A minibinder for an Actinomyces glutaredoxin domain-containing protein

The surface our binder covers runs from a pair of strands, across a helix and out along an extended loop. It belongs to our target, a glutaredoxin domain-containing protein from Actinomyces.

Here is the target: MMGTHDHRTPWLDVYTLPSCPQCEQTLHHIDHIGARHRARPLADHPDAQALAAEHHVSSAPVVVAMSPVGLVAGVWGGHRPDLIRAHLEAFSDVPSVWDETEEAAS

And here is the starting minibinder, 90 residues long: SLKYYAKNFEQFYEHRGYYKAIMRLVKGLENAKGEEAKKLRDKIREILLKVAKENKEVAKFIIREVLKIAEERGDEELAELMRRLLEELA

Predicted complex (target, then binder):
């Protein structure tokens, strides 16, 4: 039940369409590996629609890969387990840079 | 803008070792003082300039990551260094 915007780790925003086999494959894969993510209908998110258009993404799901600080690191379409793995690997084995800031404030 | 960072995903992935090295230095700054902190900031700058020679846009992405951390941590010297680098690479 962690918030979908945890700024300590990377995550994946997965924007879906109705009746979308690749969306189901993508979410099943993400759930299996235990990665942080949000699943959201593409129709309700103009920002994601704009990103998809800019990146010429023509297949669902539209996946927006988020860095630990909340910057967009990547945008792609379809079921791409290779890109999911690459995104998570790019930020793996990096020490948390926020926990000590909170401790210092206390 | 967010639009810019999405185009560099595979290039960022190719340079992920630099990102990880920089983040270890940023972690080290948490408890560093005086001359040690200066040495860590100097090393961060050195690595970012090397990244920029290979891919300026990947360097800008990493700089923005570090800038956000520096601002949240209240590390104004690191934040100013990152802002200056962004101006130089504009």
């Amino acid at each position: 039940m962690m918030g979908t915007h945890d700024h300590r780790t990377p995550w994946l925003d997965v924007y879906t369409l109705p009746s979308c086999p690749q969306c189901e494959q993508t979410l099943h894969h993400i759930d299996h590996i235990g990665a942080r993510h949000r699943a959201r209908p593409l129709a309700d998110h103009p920002d994601a629609q704009a990103l998809a258009a800019e990146h010429h993404v023509s297949s669902a799901p539209v996946v927006v890969a988020m860095s630990p600080v909340g910057l967009v690191a990547g945008v792609w379409g379809g079921h791409r387990p290779d890109l999911i793995r690459a995104h998570l690997e790019a930020f793996s084995d990096v020490p948390s840079v926020w926990d000590e800031t909170e401790e210092a404030a206390s | 803008s967010l639009k810019y960072y999405a185009k560099n995903f595979e290039q960022f992935y190719e340079h992920r070792g630099y990102y990880k090295a920089i983040m270890r230095l940023v972690k080290g700054l948490e408890n560093a003082k005086g001359e040690e902190a200066k040495k860590l900031r100097d090393k961060i700058r050195e690595i970012l300039l090397k990244v920029a020679k290979e891919n300026k846009e990947v360097a800008k992405f990493i700089i923005r990551e570090v800038l956000k951390i520096a601002e949240e941590r209240g590390d104004e010297e690191l934040a100013e260094l990152m802002r200056r680098l962004l101006e130089e690479l504009a």

The binder's first helix follows the target from Ala86 to Val97, while its third helix meets target Val69, Leu71 and Trp98. We compare each mutant with the reference, the best design so far. Every structure and outcome here comes from computation, with no assay behind it.

Mutant 1. Computed against the starting design, p.Tyr19Phe is positive for binding. In the first helix, tyrosine touches target Phe91 and Val94, whereas phenylalanine keeps only Phe91. Shedding the hydroxyl may suit this greasy patch, although the contacts alone don't explain the gain. This becomes our reference.

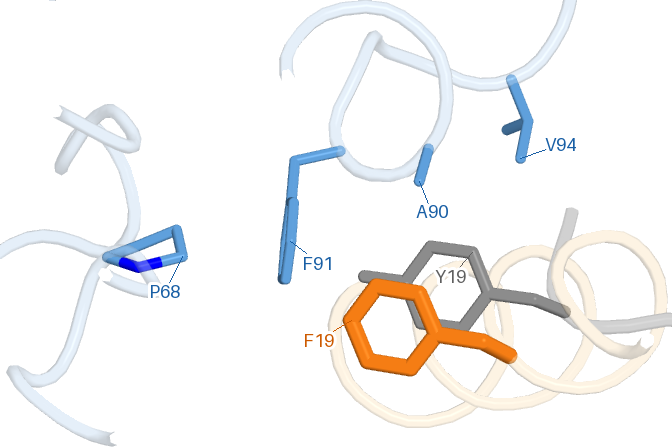
Here is p.Tyr19Phe near target Phe91 and Val94, with the old side chain gray, the new one orange and target residues blue. Only one of the repeated predictions is pictured each time, with dashes for its possible hydrogen bonds; only those that persist from model to model count as bonds in the text.

Mutant 2. Per the model, p.Lys7Arg/p.Arg24Gln probably lowers affinity. Binder position 7, in the opening loop, has no lasting contact either way. Arg24 rests against target Pro95, but the shorter glutamine lets go, and the binder shifts. That lost packing is a plausible cause, though neither change is tested alone.

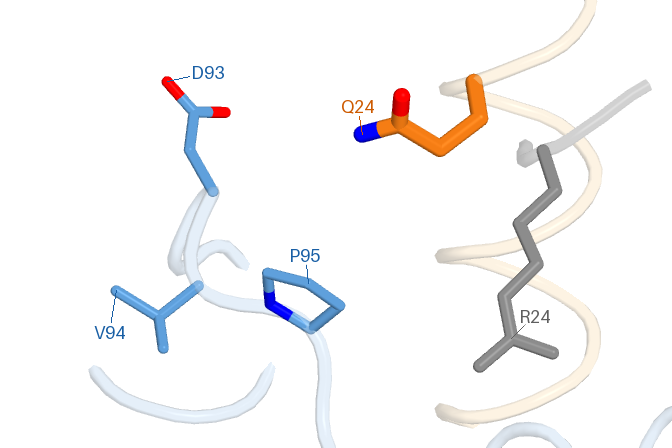
We see p.Arg24Gln beside target Asp93, Val94 and Pro95.

Mutant 3. Consider p.Phe19Ile/p.Lys20Gly, which is predicted to worsen binding greatly. Isoleucine keeps target Phe91 and adds Ala90. Glycine, however, gives up the lysine's hydrogen bonds to target Ser92 and the Glu89 backbone, along with its packing against Val94. It may also loosen the helix. The binder moves, and its Phe9 loses target Ala86 and His87.

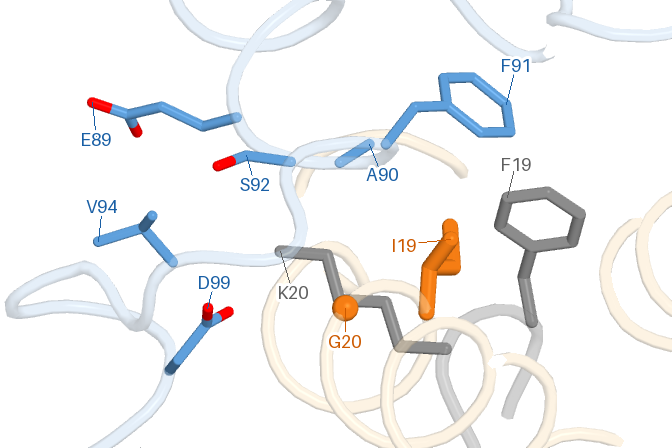
Target Glu89, Ala90, Phe91 and Ser92 accompany p.Phe19Ile/p.Lys20Gly.

Mutant 4. With p.Tyr13Val/p.Lys20Tyr, the modelled complex seems far more loosely bound. Both original residues sit in the first helix and hydrogen-bond to target Glu89, so two anchors may be disturbed at once. The mutant cannot be placed reliably, which leaves its new contacts unknown.

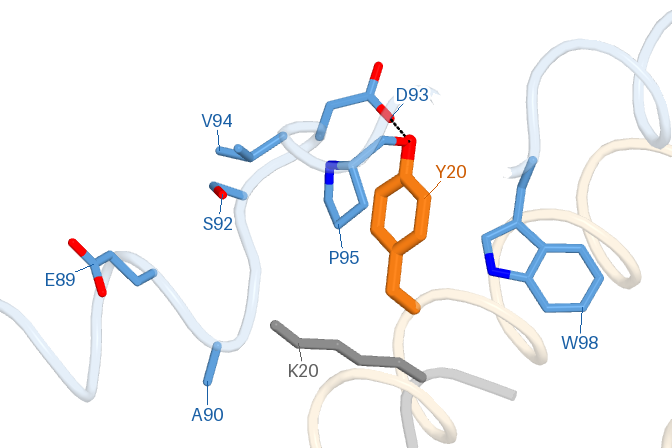
This is p.Lys20Tyr with target Glu89, Ala90, Ser92 and Val94.

Mutant 5. It seems that p.Gln11Lys/p.Ile63Ala, placed in the reference, is unfavorable to predicted binding. Neither position holds the target before or after, though binder Glu72 loses a salt bridge to target Arg8. Any effect is presumably indirect, perhaps through poorer support for the third helix.

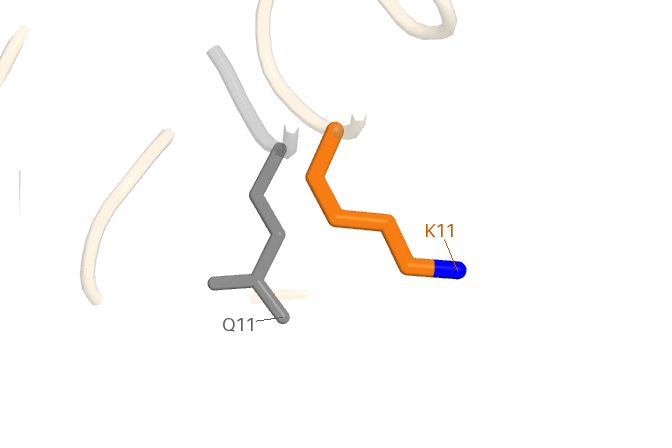
Here p.Gln11Lys appears with no target residue close enough to draw.

Mutant 6. Computed against the reference, p.Tyr4Val/p.Arg24Tyr is negative for binding. Binder position 4 has no stable contact in either form. Tyr24 keeps target Pro95 and even adds a hydrogen bond to the Asp93 backbone, so the contacts don't account for the decline.

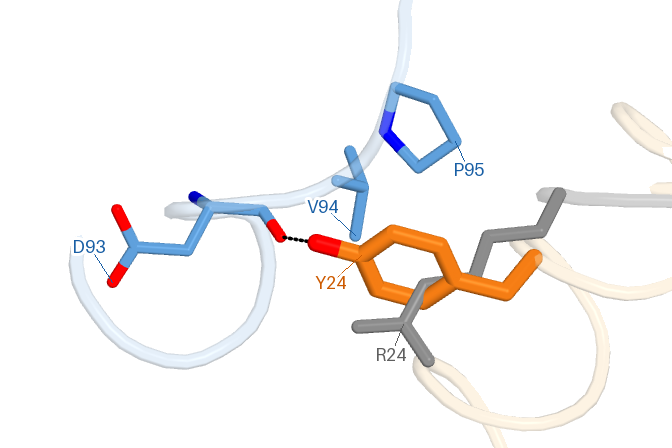
We see p.Arg24Tyr alongside target Asp93, Val94 and Pro95.

Mutant 7. Per the model, p.Met23Leu/p.Arg64Glu probably lowers affinity sharply. Neither residue at binder position 23 engages the target steadily here, and position 64 only grazes target Leu71 throughout. The binder shifts, perhaps because reversing a charge suits this acidic target poorly, but the contacts offer no explanation.

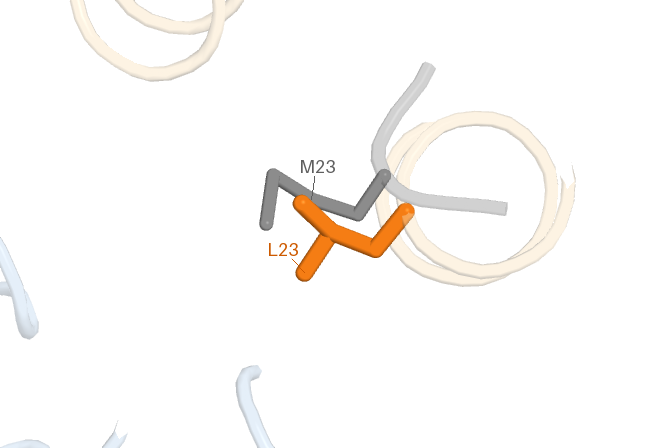
This is p.Met23Leu, with no target residue within drawing distance.

Mutant 8. Consider p.Phe9Pro/p.Arg16Ser, which is expected to improve binding. In the opening loop, Phe9 spreads over target Ala73, Gly74, Leu83, Ala86 and His87, while proline touches Gly74 and Trp76. Serine keeps target Ala90 but surrenders the arginine's salt bridge to Glu89. Meanwhile, binder Tyr13 trades target Glu89 for a hydrogen bond to His87, and joins binder Glu10 against target Leu83. Smaller side chains may let these neighbors settle in. We carry both changes forward.

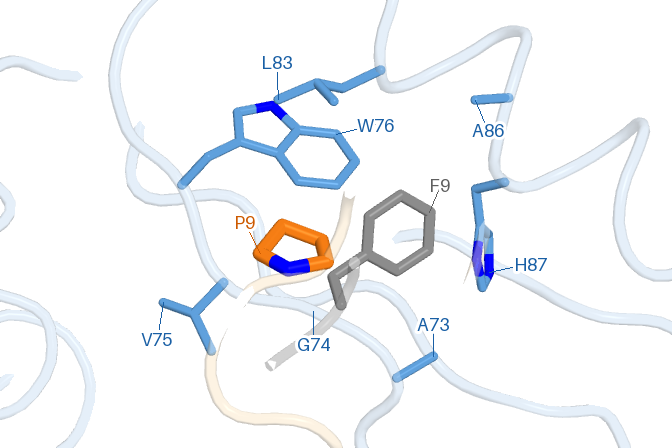
Target Gly74, Trp76, Leu83 and His87 appear around p.Phe9Pro.

Mutant 9. With p.Tyr5Val/p.Phe61Met, the predicted complex seems much more loosely bound. Valine abandons the loop tyrosine's contacts with target Leu51, His55 and Val72. In the third helix, methionine keeps target Ala73 but loses Leu71 and Phe91, and the binder repositions. Either missing ring could be responsible.

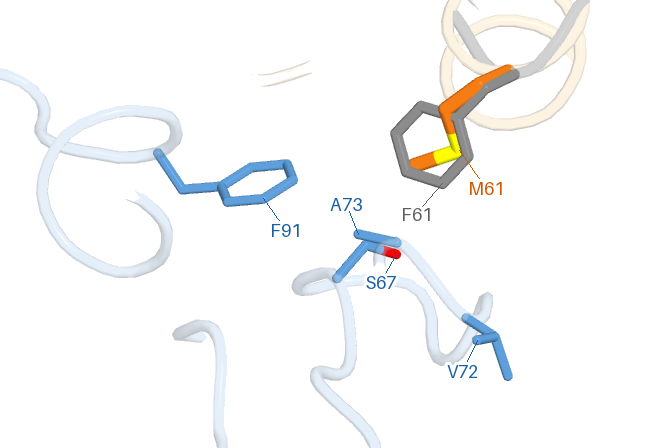
Here is p.Phe61Met near target Ala73 and Phe91, with the old binder laid onto the new pose.

Mutant 10. It seems that p.Glu10Gln/p.Ile69Tyr is unfavorable to computed binding. Neutral glutamine loses a salt bridge to target Arg80 and packing against Leu83, although it also removes a like charge near Asp82. Binder Ile69 nestles among target Val69, Val97 and Trp98, and tyrosine holds none of them, perhaps being too bulky.

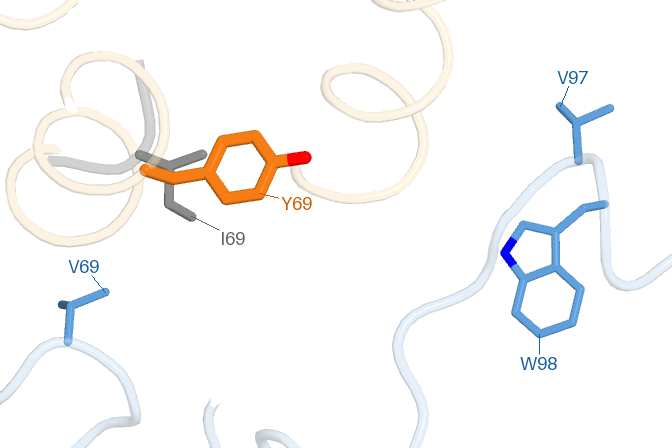
We see p.Ile69Tyr with target Val69, Val97 and Trp98.

Mutant 11. Computed against the reference, p.Phe61Leu is strongly negative for binding. Leucine still meets target Leu71 and Ala73 but no longer reaches Phe91, and binder Phe12 comes off target Ala90. Because this change stands alone, we can infer that the ring's size and shape matter beyond simple hydrophobicity.

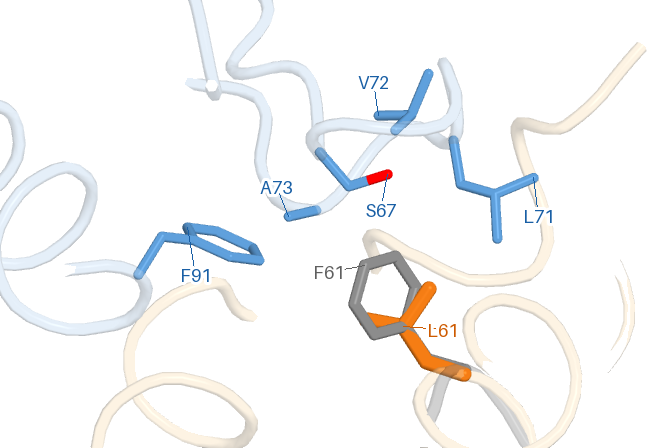
Target Leu71, Ala73 and Phe91 accompany p.Phe61Leu.

Mutant 12. Per the model, p.Ser16Glu/p.Lys27Tyr probably lowers affinity a great deal. Glutamate stays against target Ala90 and adds a hydrogen bond to its backbone. Tyrosine keeps target Pro95 but loses the lysine's contact with Val97 and its bond to the Ser96 backbone. Both changes also make the binder more negative beside an acidic stretch, which may contribute.

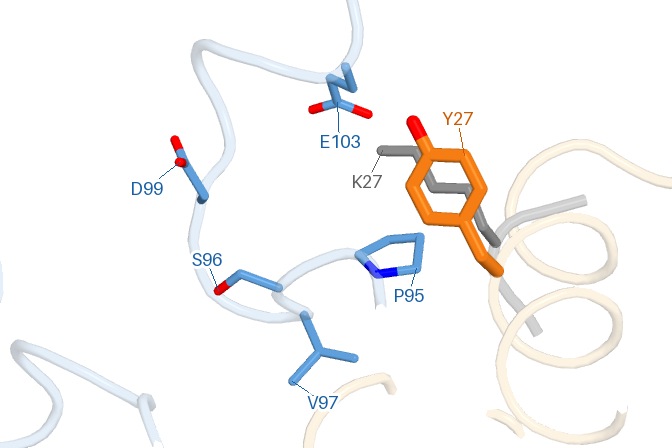
This is p.Lys27Tyr beside target Pro95, Ser96 and Val97.

Mutant 13. Consider p.Phe12Leu/p.Arg24Met, which is predicted to worsen binding severely. Binder Phe12 lies against target Ala90 and Phe91, whereas leucine meets Ala73 instead. Methionine only brushes target Pro95, where arginine rests firmly. The first helix thus appears to lose purchase in two places.

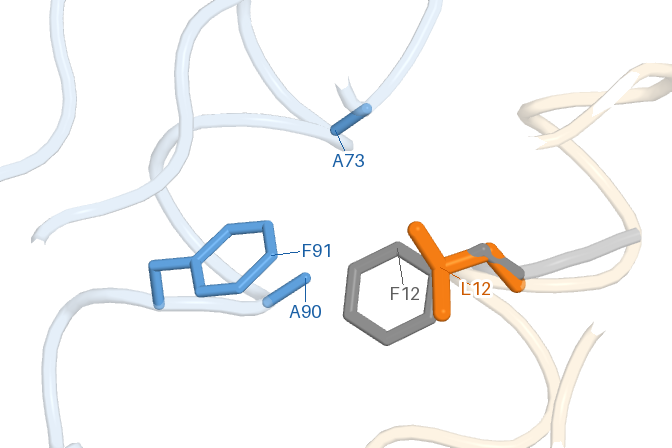
We see p.Phe12Leu among target Ala73, Ala90 and Phe91.

Mutant 14. With p.Phe19Tyr/p.Met23Ile, the modelled complex seems more tightly bound. The restored tyrosine keeps target Phe91, while isoleucine retains Val94 and drops Val97. Nearby, binder Lys20 gains target Val94, and binder Arg24 hydrogen-bonds to the target's Asp93 backbone. Branched isoleucine may seat the helix better, but we cannot separate the two changes in this background. Both enter the reference.

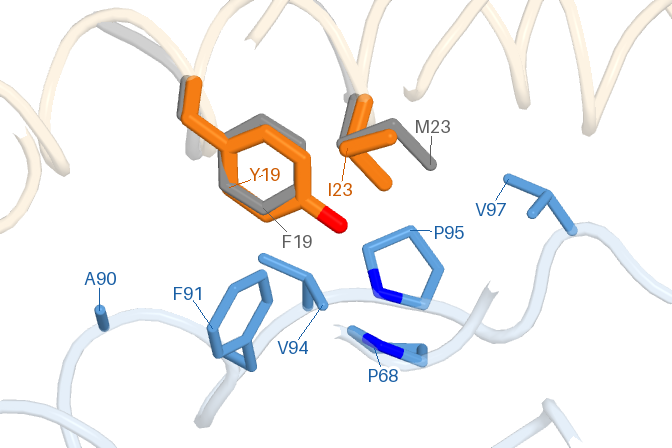
Here is p.Phe19Tyr/p.Met23Ile with target Phe91, Val94 and Val97.

Mutant 15. It seems that p.Leu2Asn/p.Ala6Glu is roughly inconsequential for predicted binding. Asparagine loses the leucine's contact with target His56, which the new glutamate skims and alanine does not hold. Binder Pro9 picks up target Trp76, so small effects may cancel. The reference stands.

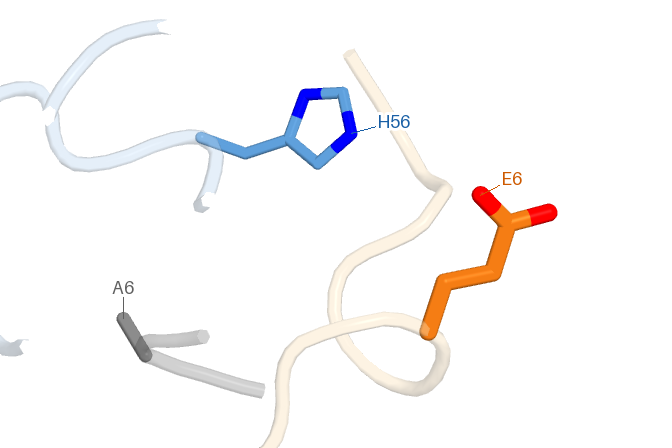
This is p.Ala6Glu near target His56, with the old binder laid onto the new pose.

Mutant 16. Computed against the reference, p.Leu2Asn/p.Phe12Arg is strongly negative for binding. Asparagine trades target His56 for glancing contact with Glu54 and His55. Arginine leaves target Ala90 and Phe91 for Ala73 and a hydrogen bond to His87, and the binder shifts. Since the previous mutant tolerates Asn2, the likelier cause is a charge replacing a ring at a hydrophobic site.

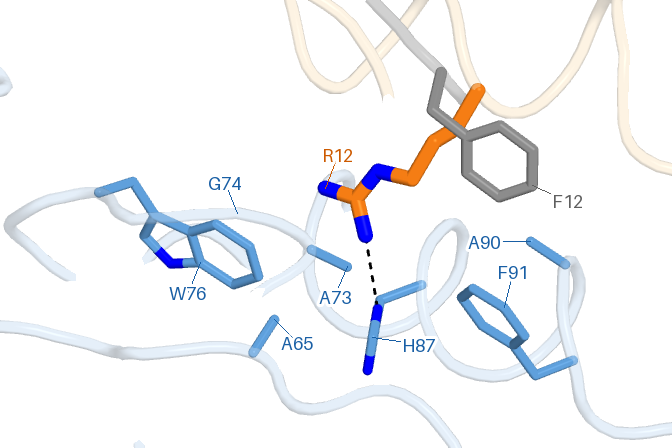
Target Ala73, His87, Ala90 and Phe91 appear with p.Phe12Arg.

Our best design is therefore mutant 14. It differs from the start by p.Phe9Pro/p.Arg16Ser/p.Met23Ile and is predicted to bind far better, with a confidently modelled interface.

Here is its sequence: SLKYYAKNPEQFYEHSGYYKAIIRLVKGLENAKGEEAKKLRDKIREILLKVAKENKEVAKFIIREVLKIAEERGDEELAELMRRLLEELA

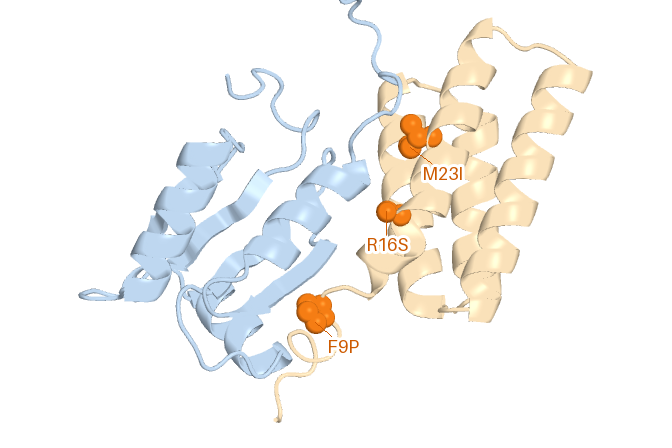
The whole final complex shows the target in pale blue, the binder in pale orange and side chains differing from the start as orange spheres.

So what does this target want? The predictions favor aromatic rings at binder positions 61 and 12, covering target Leu71, Ala73, Ala90 and Phe91, with the cleanest evidence for Phe61. They favor compact Pro9 and Ser16 as a pair, with binder Tyr13 bonding to target His87. Binder position 19 accepts either phenylalanine or tyrosine, the latter doing best alongside Ile23.

Along the target's extended loop, they favor the binder's Lys20, Arg24 and Lys27, long side chains that both pack and donate hydrogen bonds to the backbone, plus aliphatic Ile69 against target Val97 and Trp98. Those preferences rest on paired changes, so hold them more lightly. The predictions argue against replacing the central rings with aliphatic or charged residues, stripping out those basic side chains, or assuming that an extra hydrogen bond guarantees a gain.